# Fitting a helical minibinder to a SEL1-like repeat protein

The site on this SEL1-like repeat protein from Arsenophonus nasoniae is a mostly helical surface where leucine, isoleucine and valine lie among acidic and basic side chains. A binder has to cover the nonpolar patches without stranding the charges beside them. All structures and effects on binding below came from prediction, so they are plausible estimates and not measurements.

The target, possibly one domain of the full protein: MLKAIDYYDKAYRIGGNKIFAAIDSLFVIYFYGKRGVQQDLNKAKHYIEIAAKNGSQKHQHFLTNWDTHVFLLKTQQGSDKCLEKNRDDPKWVNKCIQRSEKEIAEYIEKNKATQSEKWQENSYQDLSD

The starting binder, 63 residues long: SRRRRLRRFLRKRAEELKEEMKKAKTPEENIRIRFALTQLLTIAQKIPELRDIADFIFDIQAN

In silico complex, binder last:
């Protein structure tokens, strides 16, 4: 496990055509906590930022939506823990599912309000011309 | 039994989400629907007797 991380880190540092593939591998390891490595969202974000700084529009877009990606990850982890407590009971399962659906709906509504405020600010600037 | 009730619940909910997906018009609605389908799939995949339900849910997500 640590050998794979060291390999990808060395490939990234060397650069060239494989920089983004190495970054994606390191991102997955830290974002999800895979291969015996503890989840580390700061390191995961760091690798996305490196790819974005090096001109990758894919990673720039991912970084722009970073908070949404983290929200969905944490919501899925919470859902998995909820479901594991009693996954054979339909009432318990429904409770876990409804909780996650509520969390997502609230997040979506919160983001729409935030984007609406930004849109209003831009419209205000436009109208002042 | 609980397993039979769980099967009915998962199937019914997956069918409802399939219909919602046909009506979804925004990326936000698609995120909600696909997250909910993933939750159902996670349950069904861990229970061997519900493999047919897991396959049904997986097929919904492939579209």
């Amino acid at each position: 496990m640590l050998k794979a991380i060291d390999y990808y880190d060395k490939a990234y540092r060397i650069g060239g055509n494989k920089i983004f593939a190495a970054i994606d591998s390191l991102f997955v390891i830290y974002f999800y906590g895979k291969r015996g490595v503890q989840q580390d969202l700061n390191k995961a974000k760091h690798y996305i930022e490196i790819a974005a700084k090096n001109g990758s529009q894919k990673h720039q877009h991912f970084l722009t939506n970073w908070d949404t990606h983290v929200f969905l990850l944490k919501t899925q982890q919470g859902s998995d823990k909820c479901l594991e407590k009693n996954r054979d009971d339909p009432k318990w399962v429904n409770k876990c599912i409804q909780r996650s659906e509520k969390e997502i709906a609230e997040y979506i509504e919160k983001n729409k309000a935030t984007q609406s405020e930004k849109w209003q600010e831009n419209s205000y600037q436009d109208l002042s011309d | 039994s609980r397993r039979r009730r769980l099967r009915r619940f998962l199937r019914k909910r997956a069918e409802e989400l399939k219909e919602e997906m046909k009506k979804a018009k925004t990326p936000e609605e698609n995120i909600r629907i696909r997250f909910a389908l993933t939750q159902l799939l996670t349950i069904a995949q861990k229970i061997p007797e519900l493999r047919d339900i897991a396959d049904f849910i997986f097929d919904i997500q492939a579209n």

Every mutation was made in the binder, on the best design so far, here called the current lead. Residues named with numbers above 63 belong to the target.

At the start, the binder's first helix set L6 and F9 against the region around target P90, flanked by salt bridges from R3 to D88 and R13 to E101. Its second helix contributed hydrophobic contacts through I31, F35 and I43, hydrogen bonds through Q39, and a salt bridge from K46 to E84.

## Trial 1: F35Y

F35Y made the modelled interaction much weaker. In the second helix, F35 had rested against target T75, Q76, S100 and I104, whereas the variant could not be placed reliably. Tyrosine adds only a hydroxyl, which may have lacked room or a hydrogen-bonding partner there.

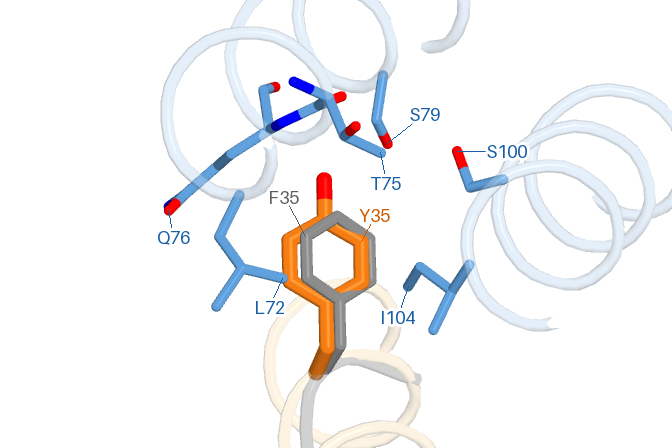
F35Y overlaid on the earlier pose near target T75, Q76, S100 and I104, with the old side chain gray, the new one orange and target residues blue. Only one of the repeated predictions is pictured each time, with dashes for its possible hydrogen bonds; some don't hold up in repeat predictions, and the text doesn't count them.

## Trial 2: K46Y

With K46Y, computed binding fell sharply. The lysine, late in the second helix, had paired with target E84 and lain against R87 despite their shared charge. No dependable pose emerged with tyrosine, suggesting that a rigid, neutral ring was a poor substitute for a flexible cation.

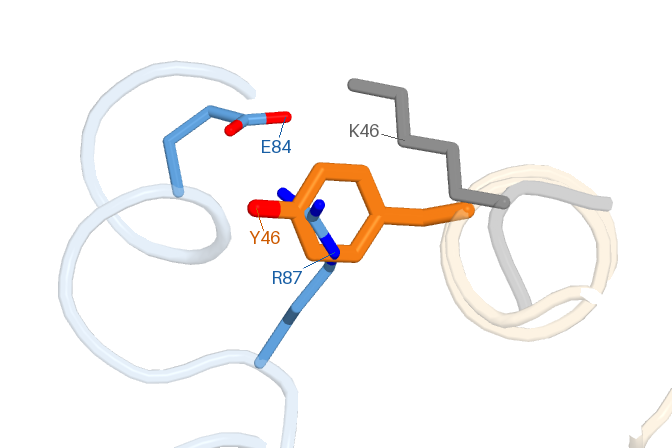
K46Y overlaid on the earlier pose, with target E84 and R87.

## Trial 3: R2E, L6E and I43Y

Together, R2E, L6E and I43Y lowered computed binding. R2 had grazed the target's N86 to P90 stretch, L6 had leaned on D88 and P90, and I43 on L83 and V93. The variant's placement was uncertain. Two new acids near D88 and D89 could have been repelled, but the tyrosine's bulk was another possible cause.

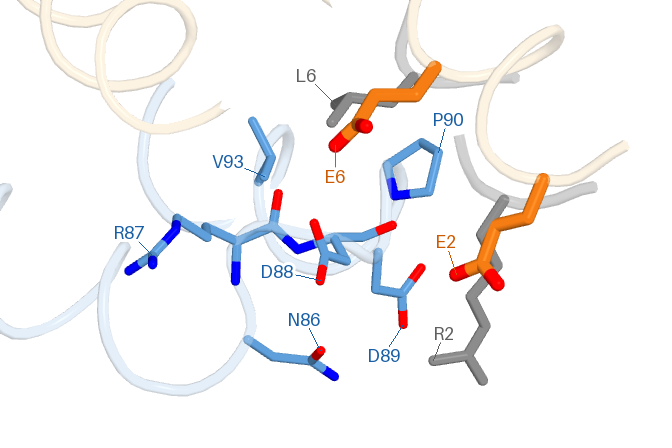
R2E and L6E overlaid on the earlier pose, near target D88, D89 and P90.

## Trial 4: R32L

The modelled interaction weakened with R32L. In the second helix, the arginine had only brushed target I104. Leucine packed against it, and binder A36 gained contact with E101, so the contacts did not explain the decline. More hydrophobic contact was no guarantee of improvement.

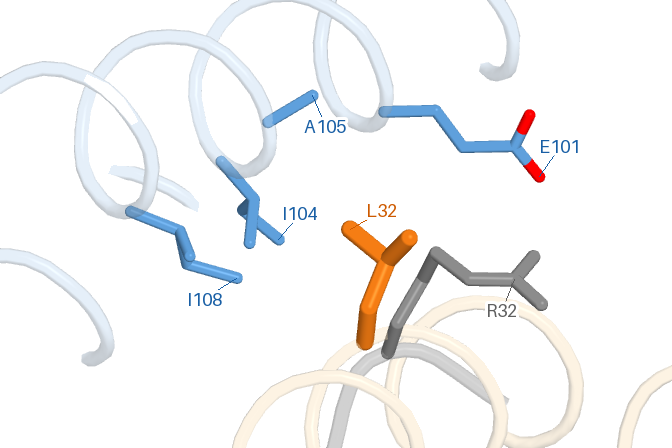
R32L with target E101, I104, A105 and I108.

## Trial 5: R3A

R3A sent computed binding far down. It removed the first-helix arginine that had paired with target D88, and left no trustworthy pose. That charge may have helped anchor the end of the helix in this design.

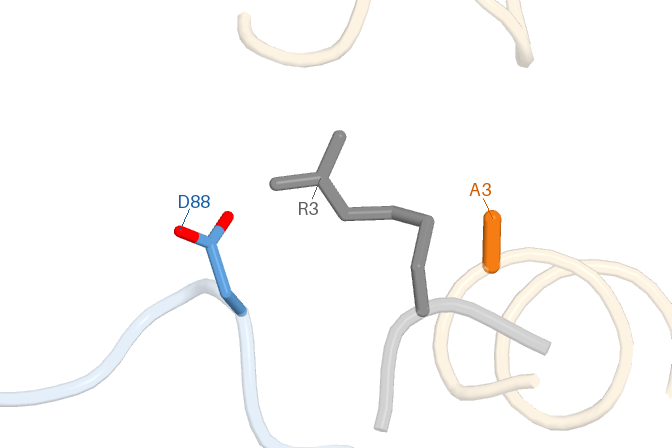
R3A beside target D88.

## Trial 6: I47Y

I47Y strengthened the modelled interaction and became the current lead. From the loop after the second helix, isoleucine had hardly reached target R87 and D88. Tyrosine packed on R87 and hydrogen-bonded to it, probably benefiting from a ring and a polar tip that both suit arginine. Binder I43 also met R87, while R2 replaced R3 as the partner of D88, so that particular R3 bridge was not indispensable.

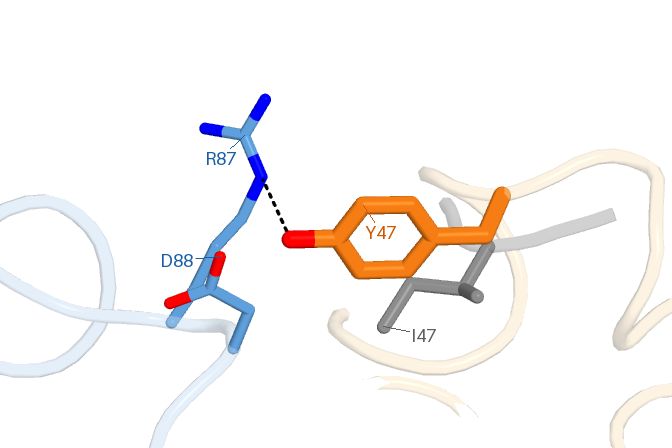
I47Y with target R87 and D88.

## Trial 7: A36T

Computed binding rose with A36T, which was carried forward alongside Y47. The second-helix alanine had made no consistent contact, whereas threonine touched target E101 and hydrogen-bonded to it. A small hydroxyl donor plausibly suited that carboxylate. Elsewhere, D88 switched back from binder R2 to R3, and Q39 lost contact with I97.

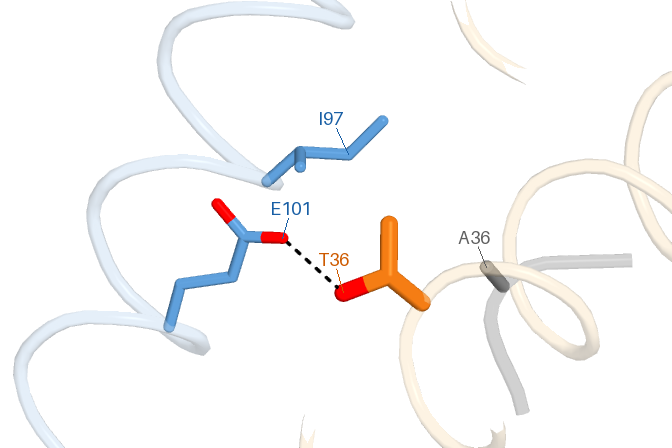
A36T with target I97 and E101.

## Trial 8: R13A, F35M and K46E

Combining R13A, F35M and K46E left the modelled interaction far weaker, with no credible pose. The set removed the salt bridge to target E101, replaced the ring lying between L72 and I104 with a flexible chain, and reversed the charge beside R87. Any relief of repulsion from R87 did not rescue it, and the individual effects could not be separated.

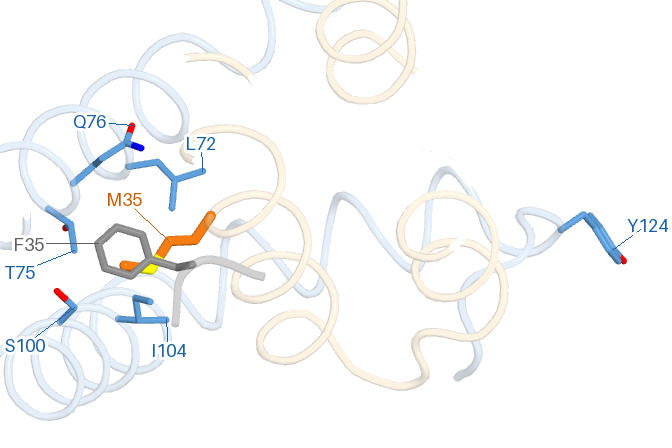
F35M with target L72, T75, Q76, S100 and I104.

## Trial 9: N30R, I43V and K46R

N30R, I43V and K46R left computed binding about level, and were not kept. Binder position 30 had no lasting target contact as either residue. V43 preserved the packing on L83 and V93 and added R87, while R46 sat against R87 as lysine had. Q39 gained packing and T36 lost some. The two interface swaps conserved their chemistry, which may explain the tolerance.

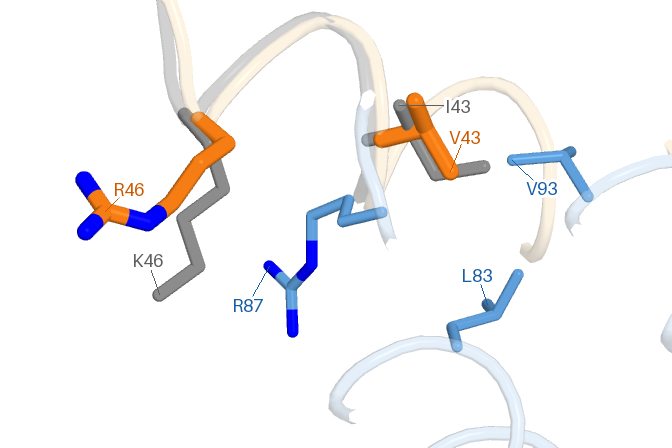
I43V and K46R with target L83, R87 and V93.

## Trial 10: K46R

K46R alone left the modelled interaction essentially unchanged, so lysine stayed. Arginine added a salt bridge to target E84 but remained close to the positive R87. Either long cation seemed acceptable, and the extra ion pair brought no evident benefit.

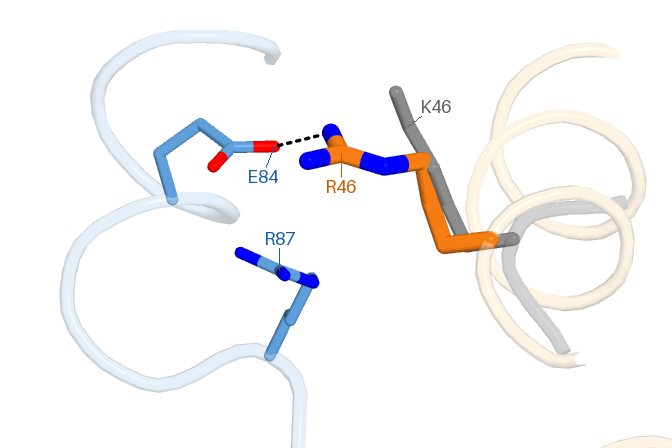
K46R with target E84 and R87.

## Trial 11: P27Y, I43D and Y47K

Computed binding dropped steeply with P27Y, I43D and Y47K. Y27 just reached target W119, where proline had made no regular contact. D43 formed a salt bridge with R87 but gave up the packing on L83 and V93. K47 lost the hydrogen bond that tyrosine was by then making to D88, and put a positive charge beside R87. Lost hydrophobic cover and repulsion were both plausible causes.

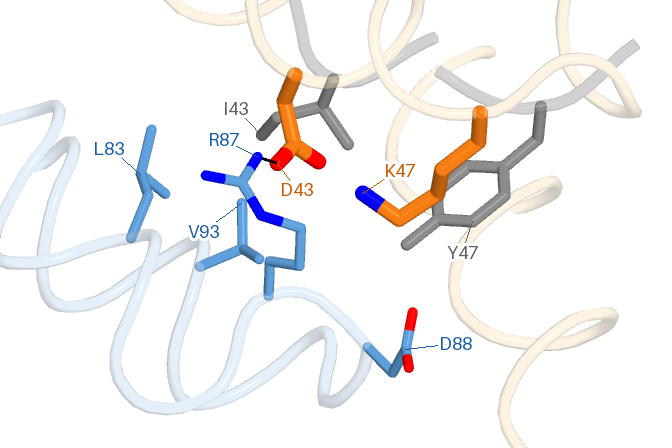
I43D and Y47K with target L83, R87, D88 and V93.

## Trial 12: R2H, F9V and Y47E

R2H, F9V and Y47E made the modelled interaction stronger, and all three entered the current lead. H2 packed on target L83, R87 and V93, where arginine had only skimmed N86 and D88. V9 kept V93 and N94 but released P90 and I97. E47 traded tyrosine's packing and hydrogen bond for a salt bridge with R87.

The binder also shifted. Its R5 and L6 settled on V93, while the R3 bridge to D88 and the I31 contact with L72 disappeared. A smaller residue at 9 may have let the first helix reseat while E47 complemented R87, but no mutation was tested alone.

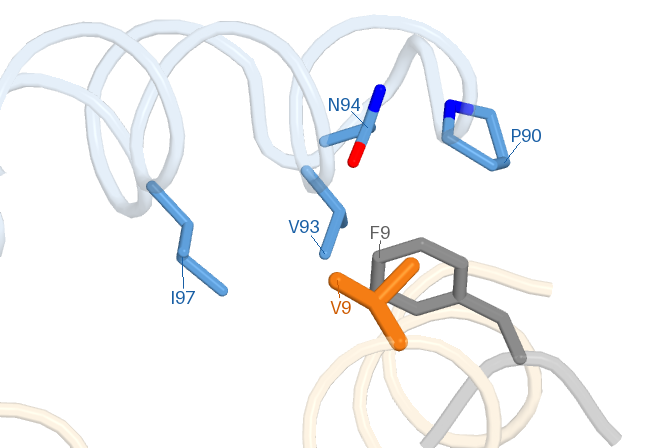
F9V with target P90, V93, N94 and I97.

## Trial 13: L10F

L10F greatly reduced computed binding. In the first helix, leucine had packed on target I97, and phenylalanine reached V93 as well. However, binder H2 lost L83, R5 lost V93 and R32 lost A105. The larger ring may have disturbed the neighbouring fit.

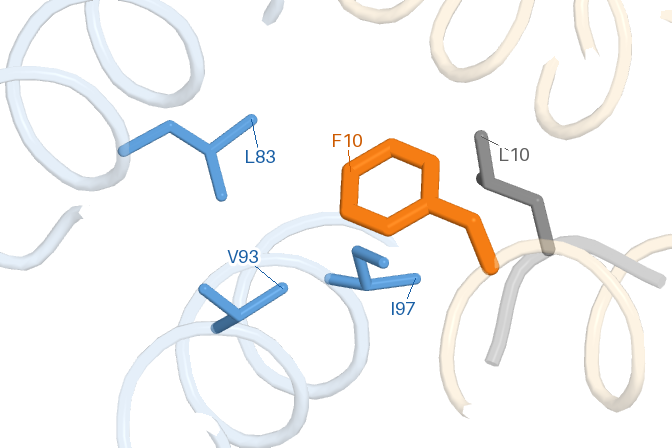
L10F with target L83, V93 and I97.

## Trial 14: L10H

The modelled interaction was also much weaker with L10H. The leucine contact with target I97 gave way to an unresolved pose. Since both a polar and a nonpolar ring had fared badly, the position appeared to prefer leucine's aliphatic shape.

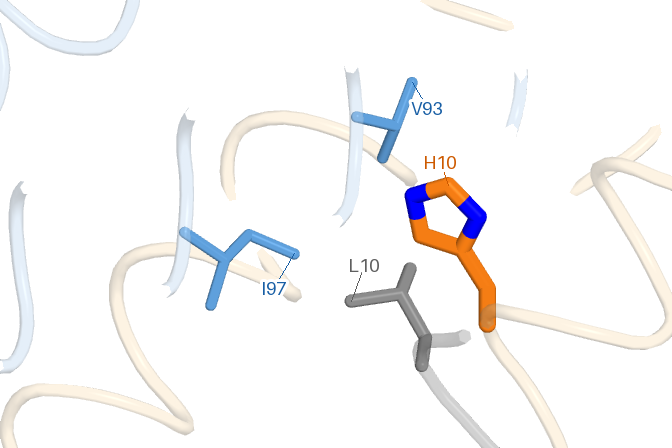
L10H with target V93 and I97.

## Trial 15: E28A

E28A caused a large fall in computed binding. Early in the second helix, the glutamate had lain along target I108, K112 and S116, hydrogen-bonding to the serine. Alanine retained only I108, and the binder shifted, separating H2 from L83 and R87 despite a new bridge from R32 to E101. Glutamate's reach and polar tip probably held the helix in register.

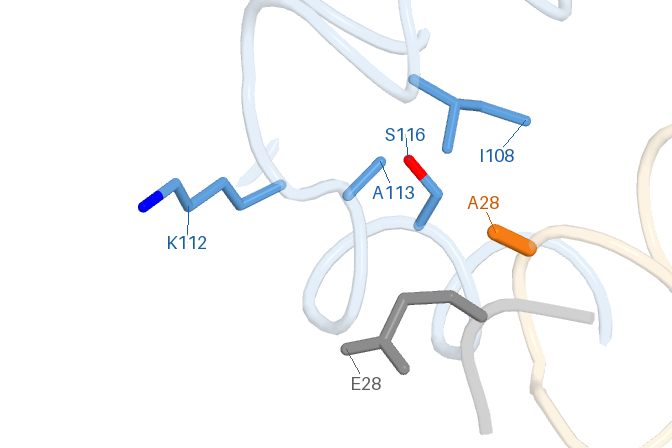
E28A with target I108, K112 and S116.

## Trial 16: R13G

With R13G, the modelled interaction became far weaker. The arginine's salt bridge to target E101 vanished, glycine made no stable contact, and the binder adopted a different pose. Losing the ion pair was a likely cause, although glycine can also destabilize a helix.

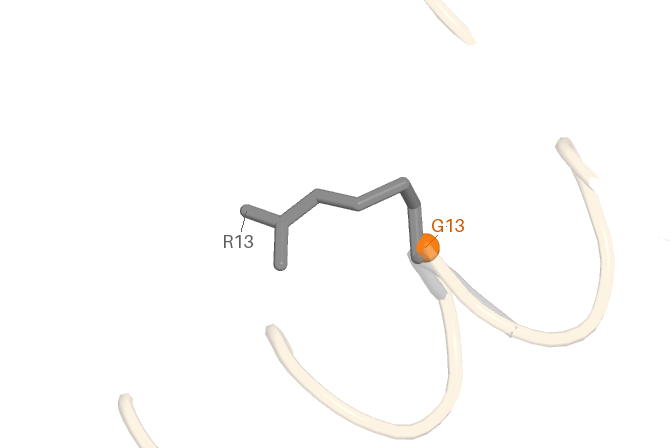
R13G, with the old binder overlaid on the new pose and no target residue near enough to draw.

## Trial 17: L40F

Computed binding held roughly steady with L40F, which was not adopted. The second-helix leucine had scarcely touched target I97, while phenylalanine packed on both I97 and E101. The first helix gained contacts too, but binder E28 lost I108 and F35 lost I104. These gains and losses may have cancelled.

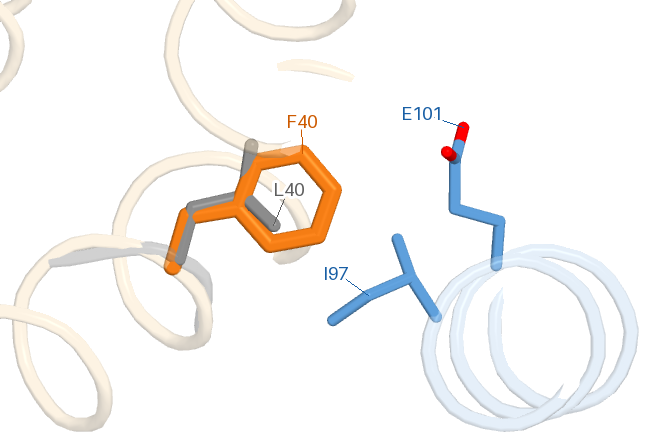
L40F with target I97 and E101.

## Trial 18: T36D

T36D weakened the modelled interaction severely. Threonine had rested on target E101, but the aspartate variant had no convincing placement. With alanine tolerated here and threonine preferred, repulsion between two carboxylates was the simplest interpretation.

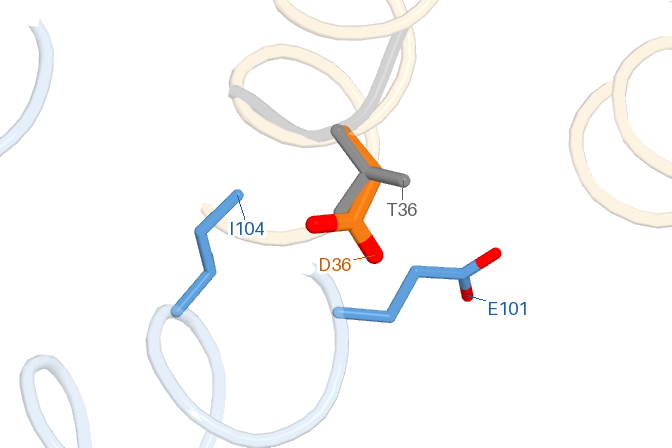
T36D overlaid on the earlier pose, with target E101 and I104.

## Trial 19: L40E, I43L and E47R

L40E, I43L and E47R brought computed binding down heavily. The original residues had respectively grazed target I97, packed on L83 and paired with R87. The pose changed, and none of the replacements kept a consistent contact. An acid near I97 and E101 or a cation facing R87 could each have been unfavorable, though neither was isolated.

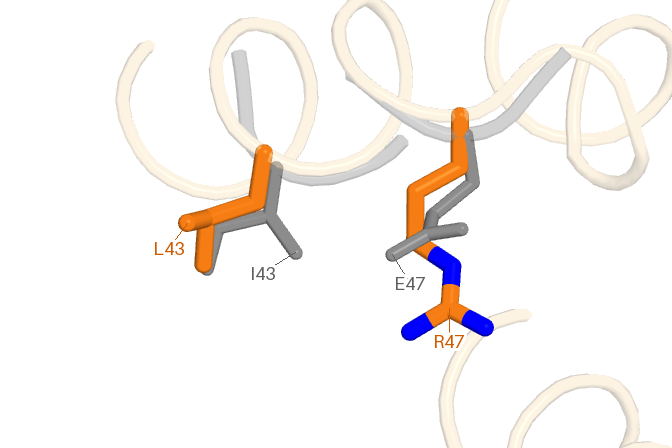
I43L and E47R, with the old binder overlaid on the new pose and no target residue near enough to draw.

## The final design

The best design was the one from trial 12, differing from the start by R2H, F9V, A36T and I47E. Its computed binding was far above the starting level, and its interface was predicted with confidence.

Its sequence: SHRRRLRRVLRKRAEELKEEMKKAKTPEENIRIRFTLTQLLTIAQKEPELRDIADFIFDIQAN

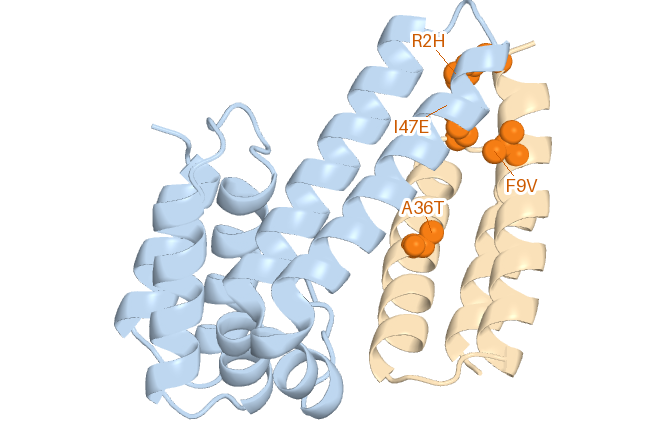
The final complex, with the target pale blue, the binder pale orange and side chains that differ from the start as orange spheres.

## What this target wants

The predictions favored nonpolar cover along the target's helices. Binder F35 ended up against T68, L72, I104, I108 and W119, with L10 on I97, I43 on L83, and H2, R5, L6 and V9 around V93. Phenylalanine at 35 and leucine at 10 were preferred, while valine at 43 and phenylalanine at 40 appeared tolerable.

They also favored matched polar partners: arginine at 13 and threonine at 36 for target E101, glutamate at 28 for S116, and a long cation at 46, which finally paired with D80. Target R87 was suited by tyrosine at 47, or by glutamate in combination with H2 and V9. Binder Q39 hydrogen-bonded to the backbone of L72 and Q76, but was never varied.

The modelled results argued against rings at 10, tyrosine at 35 or 46, aspartate at 36, and stripping the side chains at 13 or 28. Replacing R3 or R32 was also costly in the starting design. Cations at 47 looked unfavorable, though only in combinations. Added contacts alone were a poor guide to computed binding, especially when they displaced others along the interface.